Q: A lone tryptophan sits on the helical side of this site, which also takes in neighbouring strands. The target is a gamma-butyrobetaine hydroxylase-like N-terminal domain-containing protein, and the binder is a nanobody.

Target sequence: MTTSTPNVTDLKLKRKSRILEISFDNGEQYQLTCEMLRVYSPSAEVHGHGNPKLVTHKKNVNITRIEPVGNYAVKIVFDDGHDTGLFSWQVLYDLATHQVELWEKYLARLRAEKASREPLIAMNIKYN

Starting nanobody: QVKLEESGGGLVQAGGSLRLSCAASERPSGAYASAWFRQAPGAEREFVAVITLLLGDTYYADSVKGRFTISRDNAKVTVYLQMNNLKREDTAVYFCAVGKTSSKRDDPEKYHYWGQGTQVTVSS

A model of the two together, with the target as the first chain:
Amino acid sequence: MTTSTPNVTDLKLKRKSRILEISFDNGEQYQLTCEMLRVYSPSAEVHGHGNPKLVTHKKNVNITRIEPVGNYAVKIVFDDGHDTGLFSWQVLYDLATHQVELWEKYLARLRAEKASREPLIAMNIKYN
Amino acid sequence: QVKLEESGGGLVQAGGSLRLSCAASERPSGAYASAWFRQAPGAEREFVAVITLLLGDTYYADSVKGRFTISRDNAKVTVYLQMNNLKREDTAVYFCAVGKTSSKRDDPEKYHYWGQGTQVTVSS
């Protein structure tokens, strides 16, 4: 068992492909989609009692800003306005190393709740 | 306990094709990428190809590029290596491996699970 999470050394945002590339001080490097980071964002909003809220319609979400928090985490700001997720090195490492299982779990939940990853249709709706 | 089992090896004439399969008994914890390595008698284990399991990005050793194709099934528990236009120098024991992807994708130390290998022999 490991009792120590490797530290993040580099974050590279690939905006065109919507991928965050994460390098750790143990020499490991991973790619995570912006969507996965959004879906599994560690915020109180997502981690309600019992079942976490199902996040939907985020297939094309992108990251607008990454802000360091101390020496152990980043806040990630998404272009849908979500900015309450604090991603510790442990959260990032767990997401990166378990991404296949977590993604399958998310897709299974989408099917069970008859929900969609597809972005909502963009419309020009004007209000006063 | 995770076990990887290769199949599809055998004897083939130069210019021929084989398709190797690697089945996992269960998806290993922390799996990010699956790779093929090979080892000829008296040689060190050599990187062949890798695929990232979720995103499907592939990388190949120069010696096999254009001739070999790595792929995976939808459940990501089986990984394949399609080997076309085989040459005598492709003769080796082929091992599948599962582990982490890093900037050193050809480094065996980045792979945590290994199969026992399947023999590929290319005759002239």

What holds them together?

A: Every structure and binding outcome here is computed rather than measured. Numbering runs sequentially along each chain, with no antibody scheme. In the nanobody's CDR1 loop, Arg27 lies against target Val100 and forms a salt bridge with Glu104, while Tyr32 meets target Tyr30 and Gln99 and hydrogen-bonds to the Gln31 backbone. In CDR2, Leu54 rests on target Gln99 and that tryptophan, Trp103. Each nanobody variant is built from the best design so far, the reference, and compared with it.

Q: Is p.Leu55Ile, in CDR2, expected to enhance or reduce affinity?

A: It is expected to enhance it, and becomes the reference. Leucine only grazes target Ile19, Gln31 and Thr33, whereas isoleucine settles against these and Leu32. Branching nearer the backbone probably suits this strand surface.

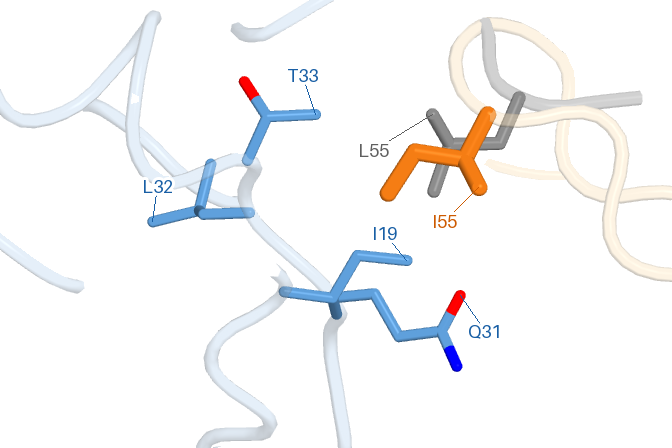
The p.Leu55Ile change, old side chain gray and new orange, with target Ile19, Gln31, Leu32 and Thr33 in blue. Only one of the repeated predictions is pictured each time, with dashes for its possible hydrogen bonds; the description keeps to bonds found in a majority of the models.

Q: Does p.Thr101Ala, in CDR3, make a weaker predicted binder?

A: No, predicted binding is about the same, so Thr101 stays. Threonine brushes target Glu28 and Gln29, and alanine sits against Glu28, suggesting the hydroxyl adds little here.

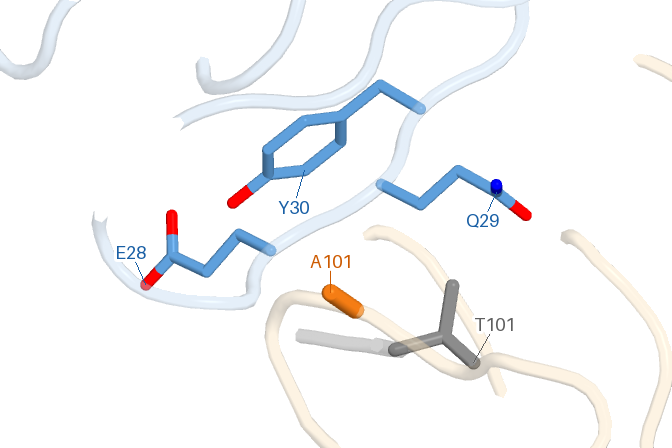
The p.Thr101Ala change beside target Glu28, Gln29 and Tyr30.

Q: How does p.Ser29Leu, in CDR1, affect modelled binding strength?

A: Modelled strength falls sharply. Serine lightly touches target Glu101, and with leucine the nanobody cannot be placed reliably. A bulky nonpolar group may fit poorly beside that acid.

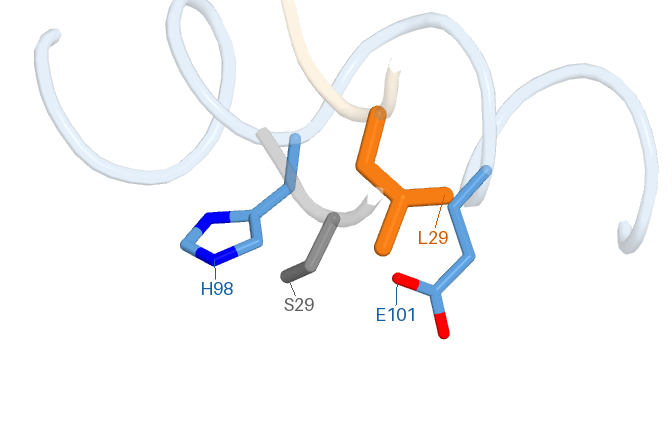
The p.Ser29Leu change beside target His98 and Glu101.

Q: Does p.Tyr32Ile, in CDR1, reduce predicted affinity?

A: No, predicted affinity rises, and the change is kept. Isoleucine retains contact with target Tyr30 and Gln99 but loses the hydrogen bond to Gln31. Binder Leu54 now reaches target Leu32 and Met36, and framework Asn74 meets target Glu104. The smaller side chain may let its neighbours seat more closely.

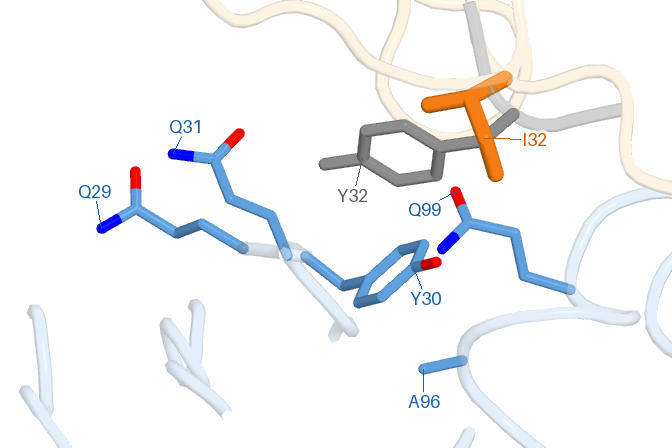
The p.Tyr32Ile change among target Tyr30, Gln31, Ala96 and Gln99.

Q: Would combining p.Gly30Ser and p.Ala31Asp in CDR1 with p.Thr101Asn in CDR3 be predicted to weaken or strengthen binding?

A: The prediction is much weaker binding. The original residues skim target Thr97, Val100 and Gln29, respectively, and the variant has no dependable placement. A charge near Val100 could be costly, but the changes cannot be separated.

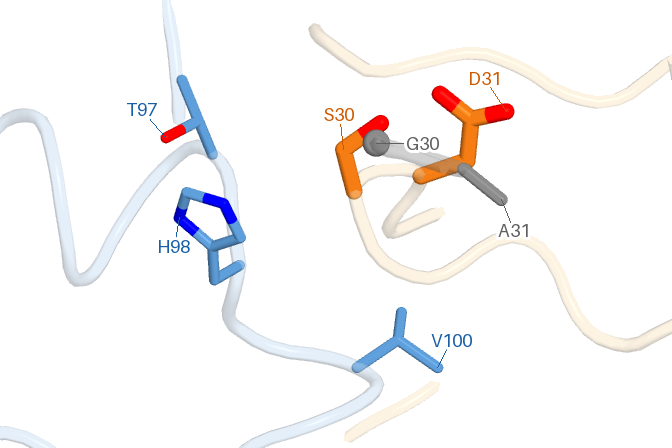
The p.Gly30Ser and p.Ala31Asp changes near target Thr97, His98 and Val100.

Q: Say we put p.Asp57Ser into CDR2. Gain, loss or no real change?

A: A predicted loss. Serine hydrogen-bonds to target Gln31, which aspartate hardly reaches. Binder Arg27 also gains a salt bridge to target Glu104, Gly30 a backbone hydrogen bond to target Glu101, and Ile32 contact with target Thr97. However, Arg27 leaves target Glu101, and Leu54 leaves target Leu32 and Met36. The lost packing seems to outweigh the new bonds.

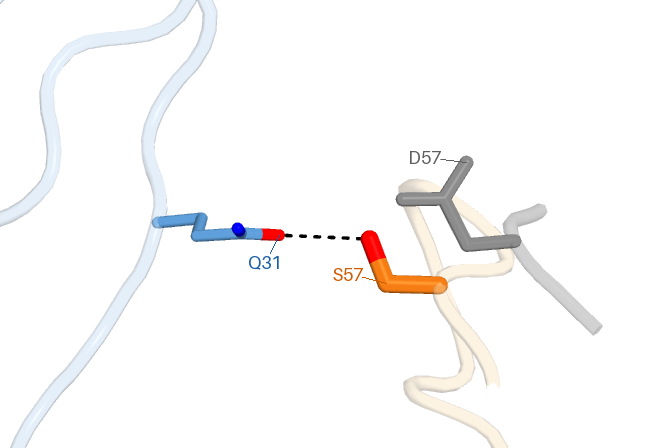
The p.Asp57Ser change beside target Gln31.

Q: Is p.Gly30Ser in CDR1, with p.Leu53Ala and p.Leu54Lys in CDR2, expected to enhance or reduce affinity?

A: It is expected to reduce it greatly, and no reliable complex emerges. Gly30 and Leu53 only brush target Thr97 and Val100, but Leu54 nestles among target Leu32, Met36, Gln99 and Trp103. Burying lysine's charge there is a plausible cause, though not an isolated one.

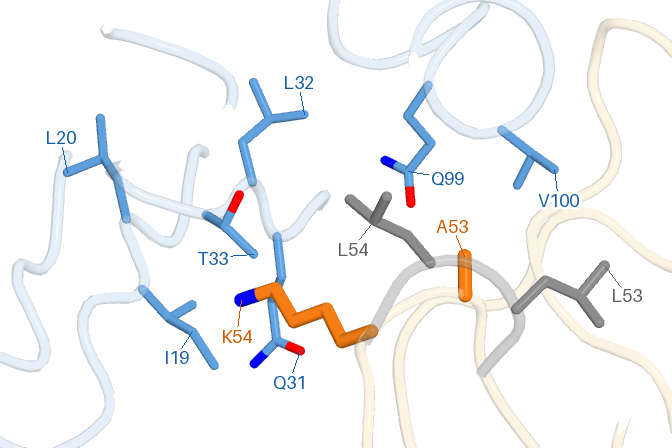
The p.Leu54Lys and p.Leu53Ala changes, laid onto the reference pose, near target Leu32, Gln99 and Val100.

Q: Does p.Ile55Leu, in CDR2, make a weaker predicted binder?

A: Yes, far weaker in the prediction. Firm contact with target Ile19 and Gln31 gives way to glancing contact with Ile19 and Thr33. Binder Leu54 loses target Leu32 and Met36, and Asn74 loses target Glu104. Polar bonds from binder Arg27 and Gly30 to target Glu104 and Glu101 apparently cannot compensate. Since the two side chains are isomers, shape seems decisive.

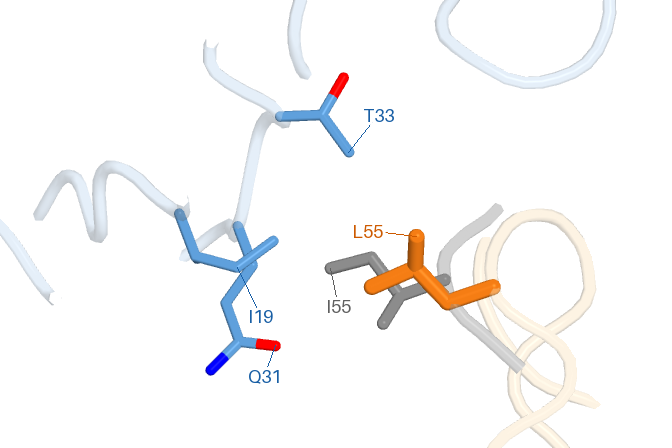
The p.Ile55Leu change beside target Ile19, Gln31 and Thr33.

Q: What does p.Arg27Asp, in CDR1, do to computed binding strength?

A: Computed strength drops steeply. Arginine lies along target Val100 and Glu101, while aspartate leaves the docking uncertain. A short acid probably loses that reach and is repelled by target Glu101 and Glu104.

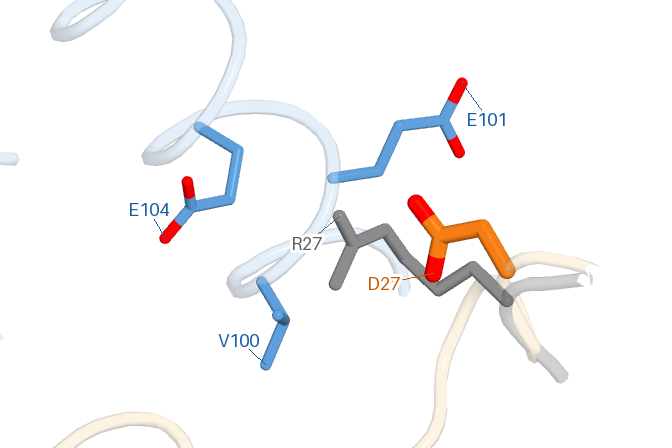
The p.Arg27Asp change, laid onto the reference pose, near target Val100, Glu101 and Glu104.

Q: Does p.Leu54Gly, in CDR2, reduce predicted affinity?

A: Yes, a large reduction is predicted, with no trustworthy arrangement. Glycine has no side chain to fill the space among target Leu32, Met36, Gln99 and Trp103. This single change supports Leu54 as a hydrophobic anchor, although added loop flexibility may also matter.

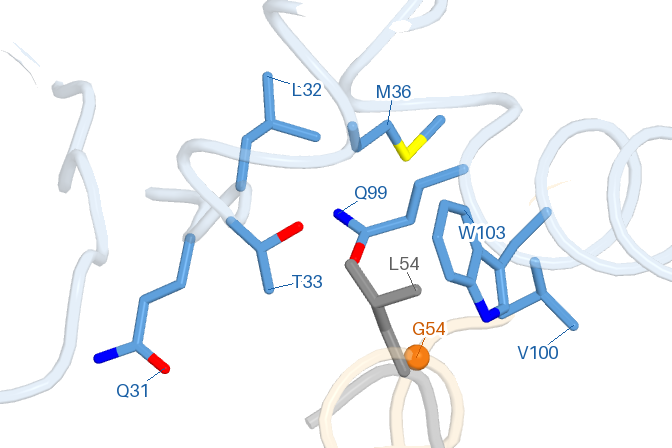
The p.Leu54Gly change among target Leu32, Met36, Gln99 and Trp103.

Q: Would p.Ile55Arg, in CDR2, be expected to bind more weakly than the reference, or more strongly?

A: Much more weakly, by prediction. Isoleucine fits against target Ile19 and Gln31, but the arginine variant finds no convincing fit. Its long, charged side chain probably suits that patch poorly.

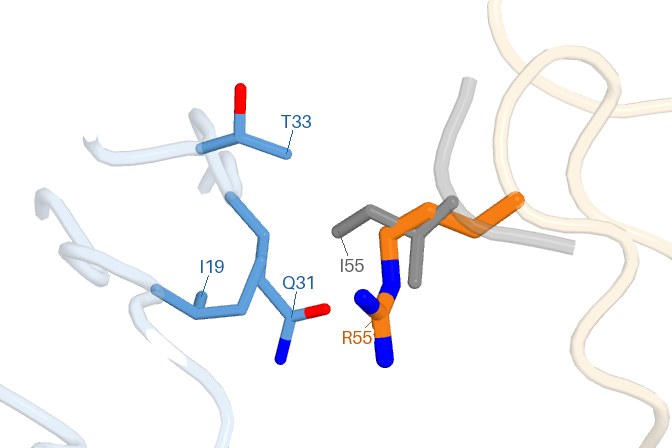
The p.Ile55Arg change beside target Ile19, Gln31 and Thr33.

Q: Suppose CDR1 carries p.Arg27Leu. Gain, loss or neither?

A: A modelled loss. Leucine gives up target Glu101 and only grazes Val100. Binder Ser29 and Asp57 gain hydrogen bonds to target Glu101 and Gln31, and Ile32 meets target Thr97. Yet Leu54 again loses target Leu32 and Met36, and Asn74 loses target Glu104. Arginine's length and charge may both help on this acidic helix.

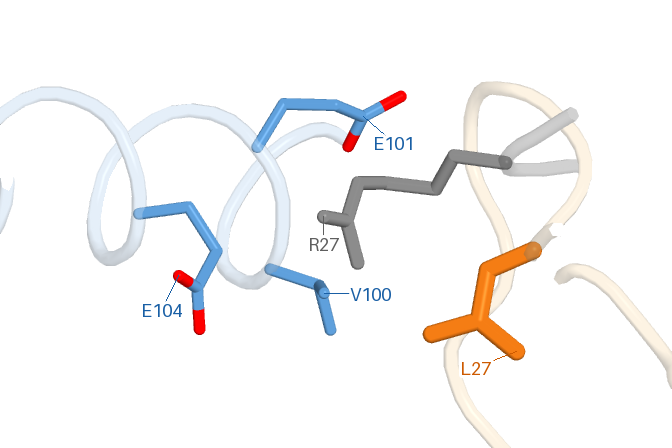
The p.Arg27Leu change beside target Val100, Glu101 and Glu104.

Q: Should we expect p.Asp57Tyr, in CDR2, to enhance or reduce affinity?

A: A large reduction is expected. Aspartate scarcely touches target Gln31, and the tyrosine variant cannot be positioned with confidence. The contacts do not explain this sensitivity.

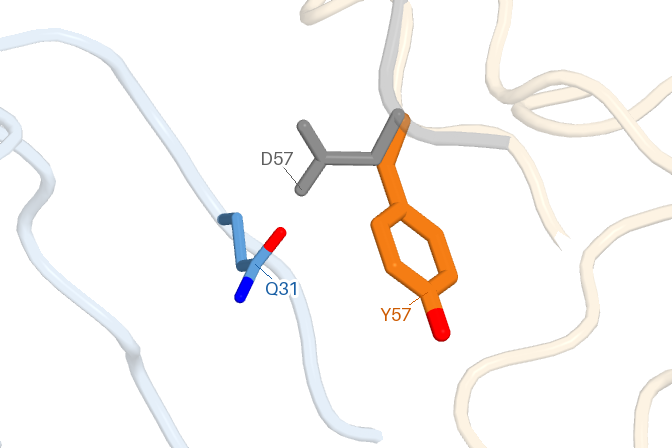
The p.Asp57Tyr change, laid onto the reference pose, beside target Gln31.

Q: Do p.Gly30Ser, p.Ile55His and p.Ser103Gly, one in each CDR, make a weaker predicted binder?

A: Yes, predicted binding is far weaker, and its geometry is unresolved. Gly30 and Ser103 merely skim target Thr97 and Gln29. Losing Ile55's fit against target Ile19 and Gln31 is consistent with earlier losses, but any of the three could contribute.

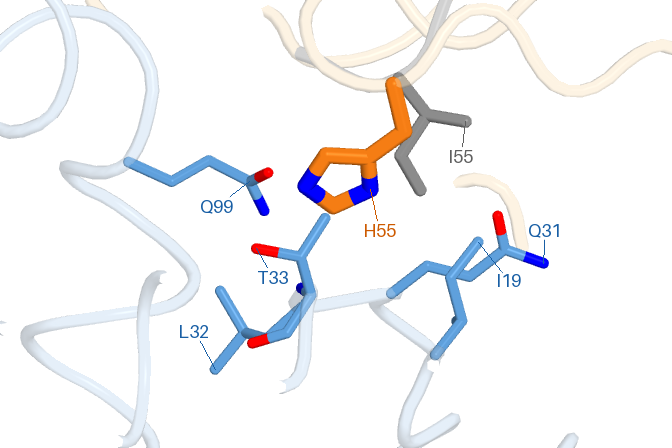
The p.Ile55His change near target Ile19, Gln31, Leu32 and Thr33.

Q: How do p.Gly30Ser and p.Ile32Val in CDR1, with p.Ile55Lys in CDR2, affect modelled binding strength?

A: Modelled strength decreases greatly, with no settled complex. Beyond Gly30's light touch on target Thr97, the changes shorten the side chain facing target Tyr30 and Gln99 and put a charge by target Ile19. Their separate effects are unknown.

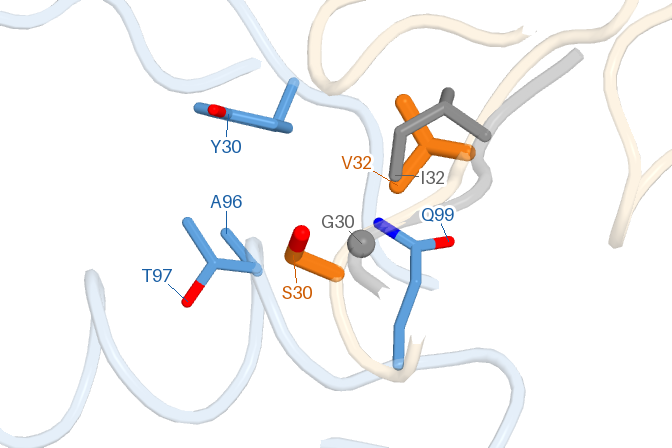
The p.Ile32Val and p.Gly30Ser changes near target Tyr30, Ala96, Thr97 and Gln99.

Q: Does p.Gly30Ser in CDR1, with p.Ser103Asn and p.Lys110Arg in CDR3, reduce predicted affinity?

A: No, predicted affinity rises, and this becomes the reference. Where Ser103 grazes target Gln29, asparagine lies against it and hydrogen-bonds to the backbone of target Gly27. Arg110 just reaches that glycine, whereas lysine has no steady contact. Ser30, like Gly30, only brushes target Thr97. Binder Ile32 and Leu53 settle onto target Thr97 and Val100, and binder Lys100 forms a salt bridge with target Glu28. Closer engagement of the strand by CDR3 may explain the gain, but credit belongs to the combination.

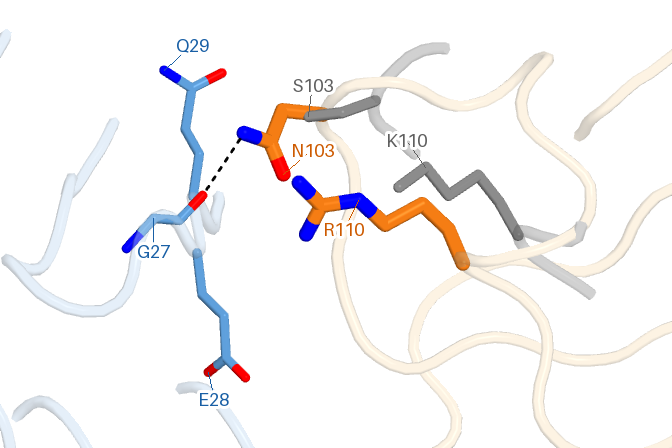
The p.Ser103Asn and p.Lys110Arg changes beside target Gly27, Glu28 and Gln29.

Q: Which design is best overall?

A: The one carrying p.Gly30Ser, p.Tyr32Ile, p.Leu55Ile, p.Ser103Asn and p.Lys110Arg. It is predicted to bind far better than the start, with a confidently modelled interface.

Final nanobody: QVKLEESGGGLVQAGGSLRLSCAASERPSSAIASAWFRQAPGAEREFVAVITLLIGDTYYADSVKGRFTISRDNAKVTVYLQMNNLKREDTAVYFCAVGKTSNKRDDPERYHYWGQGTQVTVSS

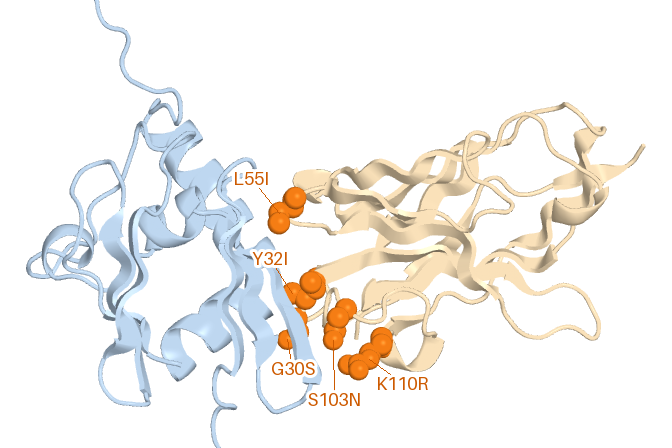
The whole final complex, target pale blue and nanobody pale orange, with side chains that differ from the start as orange spheres.

Q: What does this target want from a binder?

A: The predictions favor a closely fitted aliphatic core: binder Leu54 against target Leu32, Met36 and Trp103, Ile55 against target Ile19 and Gln31, and Ile32 against target Tyr30, Thr97 and Gln99. Around it they favor long, positive Arg27 by the acidic helix, with Ser29 and Asp57 retained. The favored CDR3 is polar and follows the strand, with Lys100 pairing with target Glu28, Ser102 bonding backbone to backbone with target Gln29, and Asn103 reaching target Gly27.

They disfavor removing the side chain at binder position 54, leucine or arginine at 55, aspartate or leucine at 27, and bulky replacements at 29 or 57. They also caution against trading core packing for polar bonds, since variants that gain such bonds while Leu54 slips from target Leu32 and Met36 all fare worse.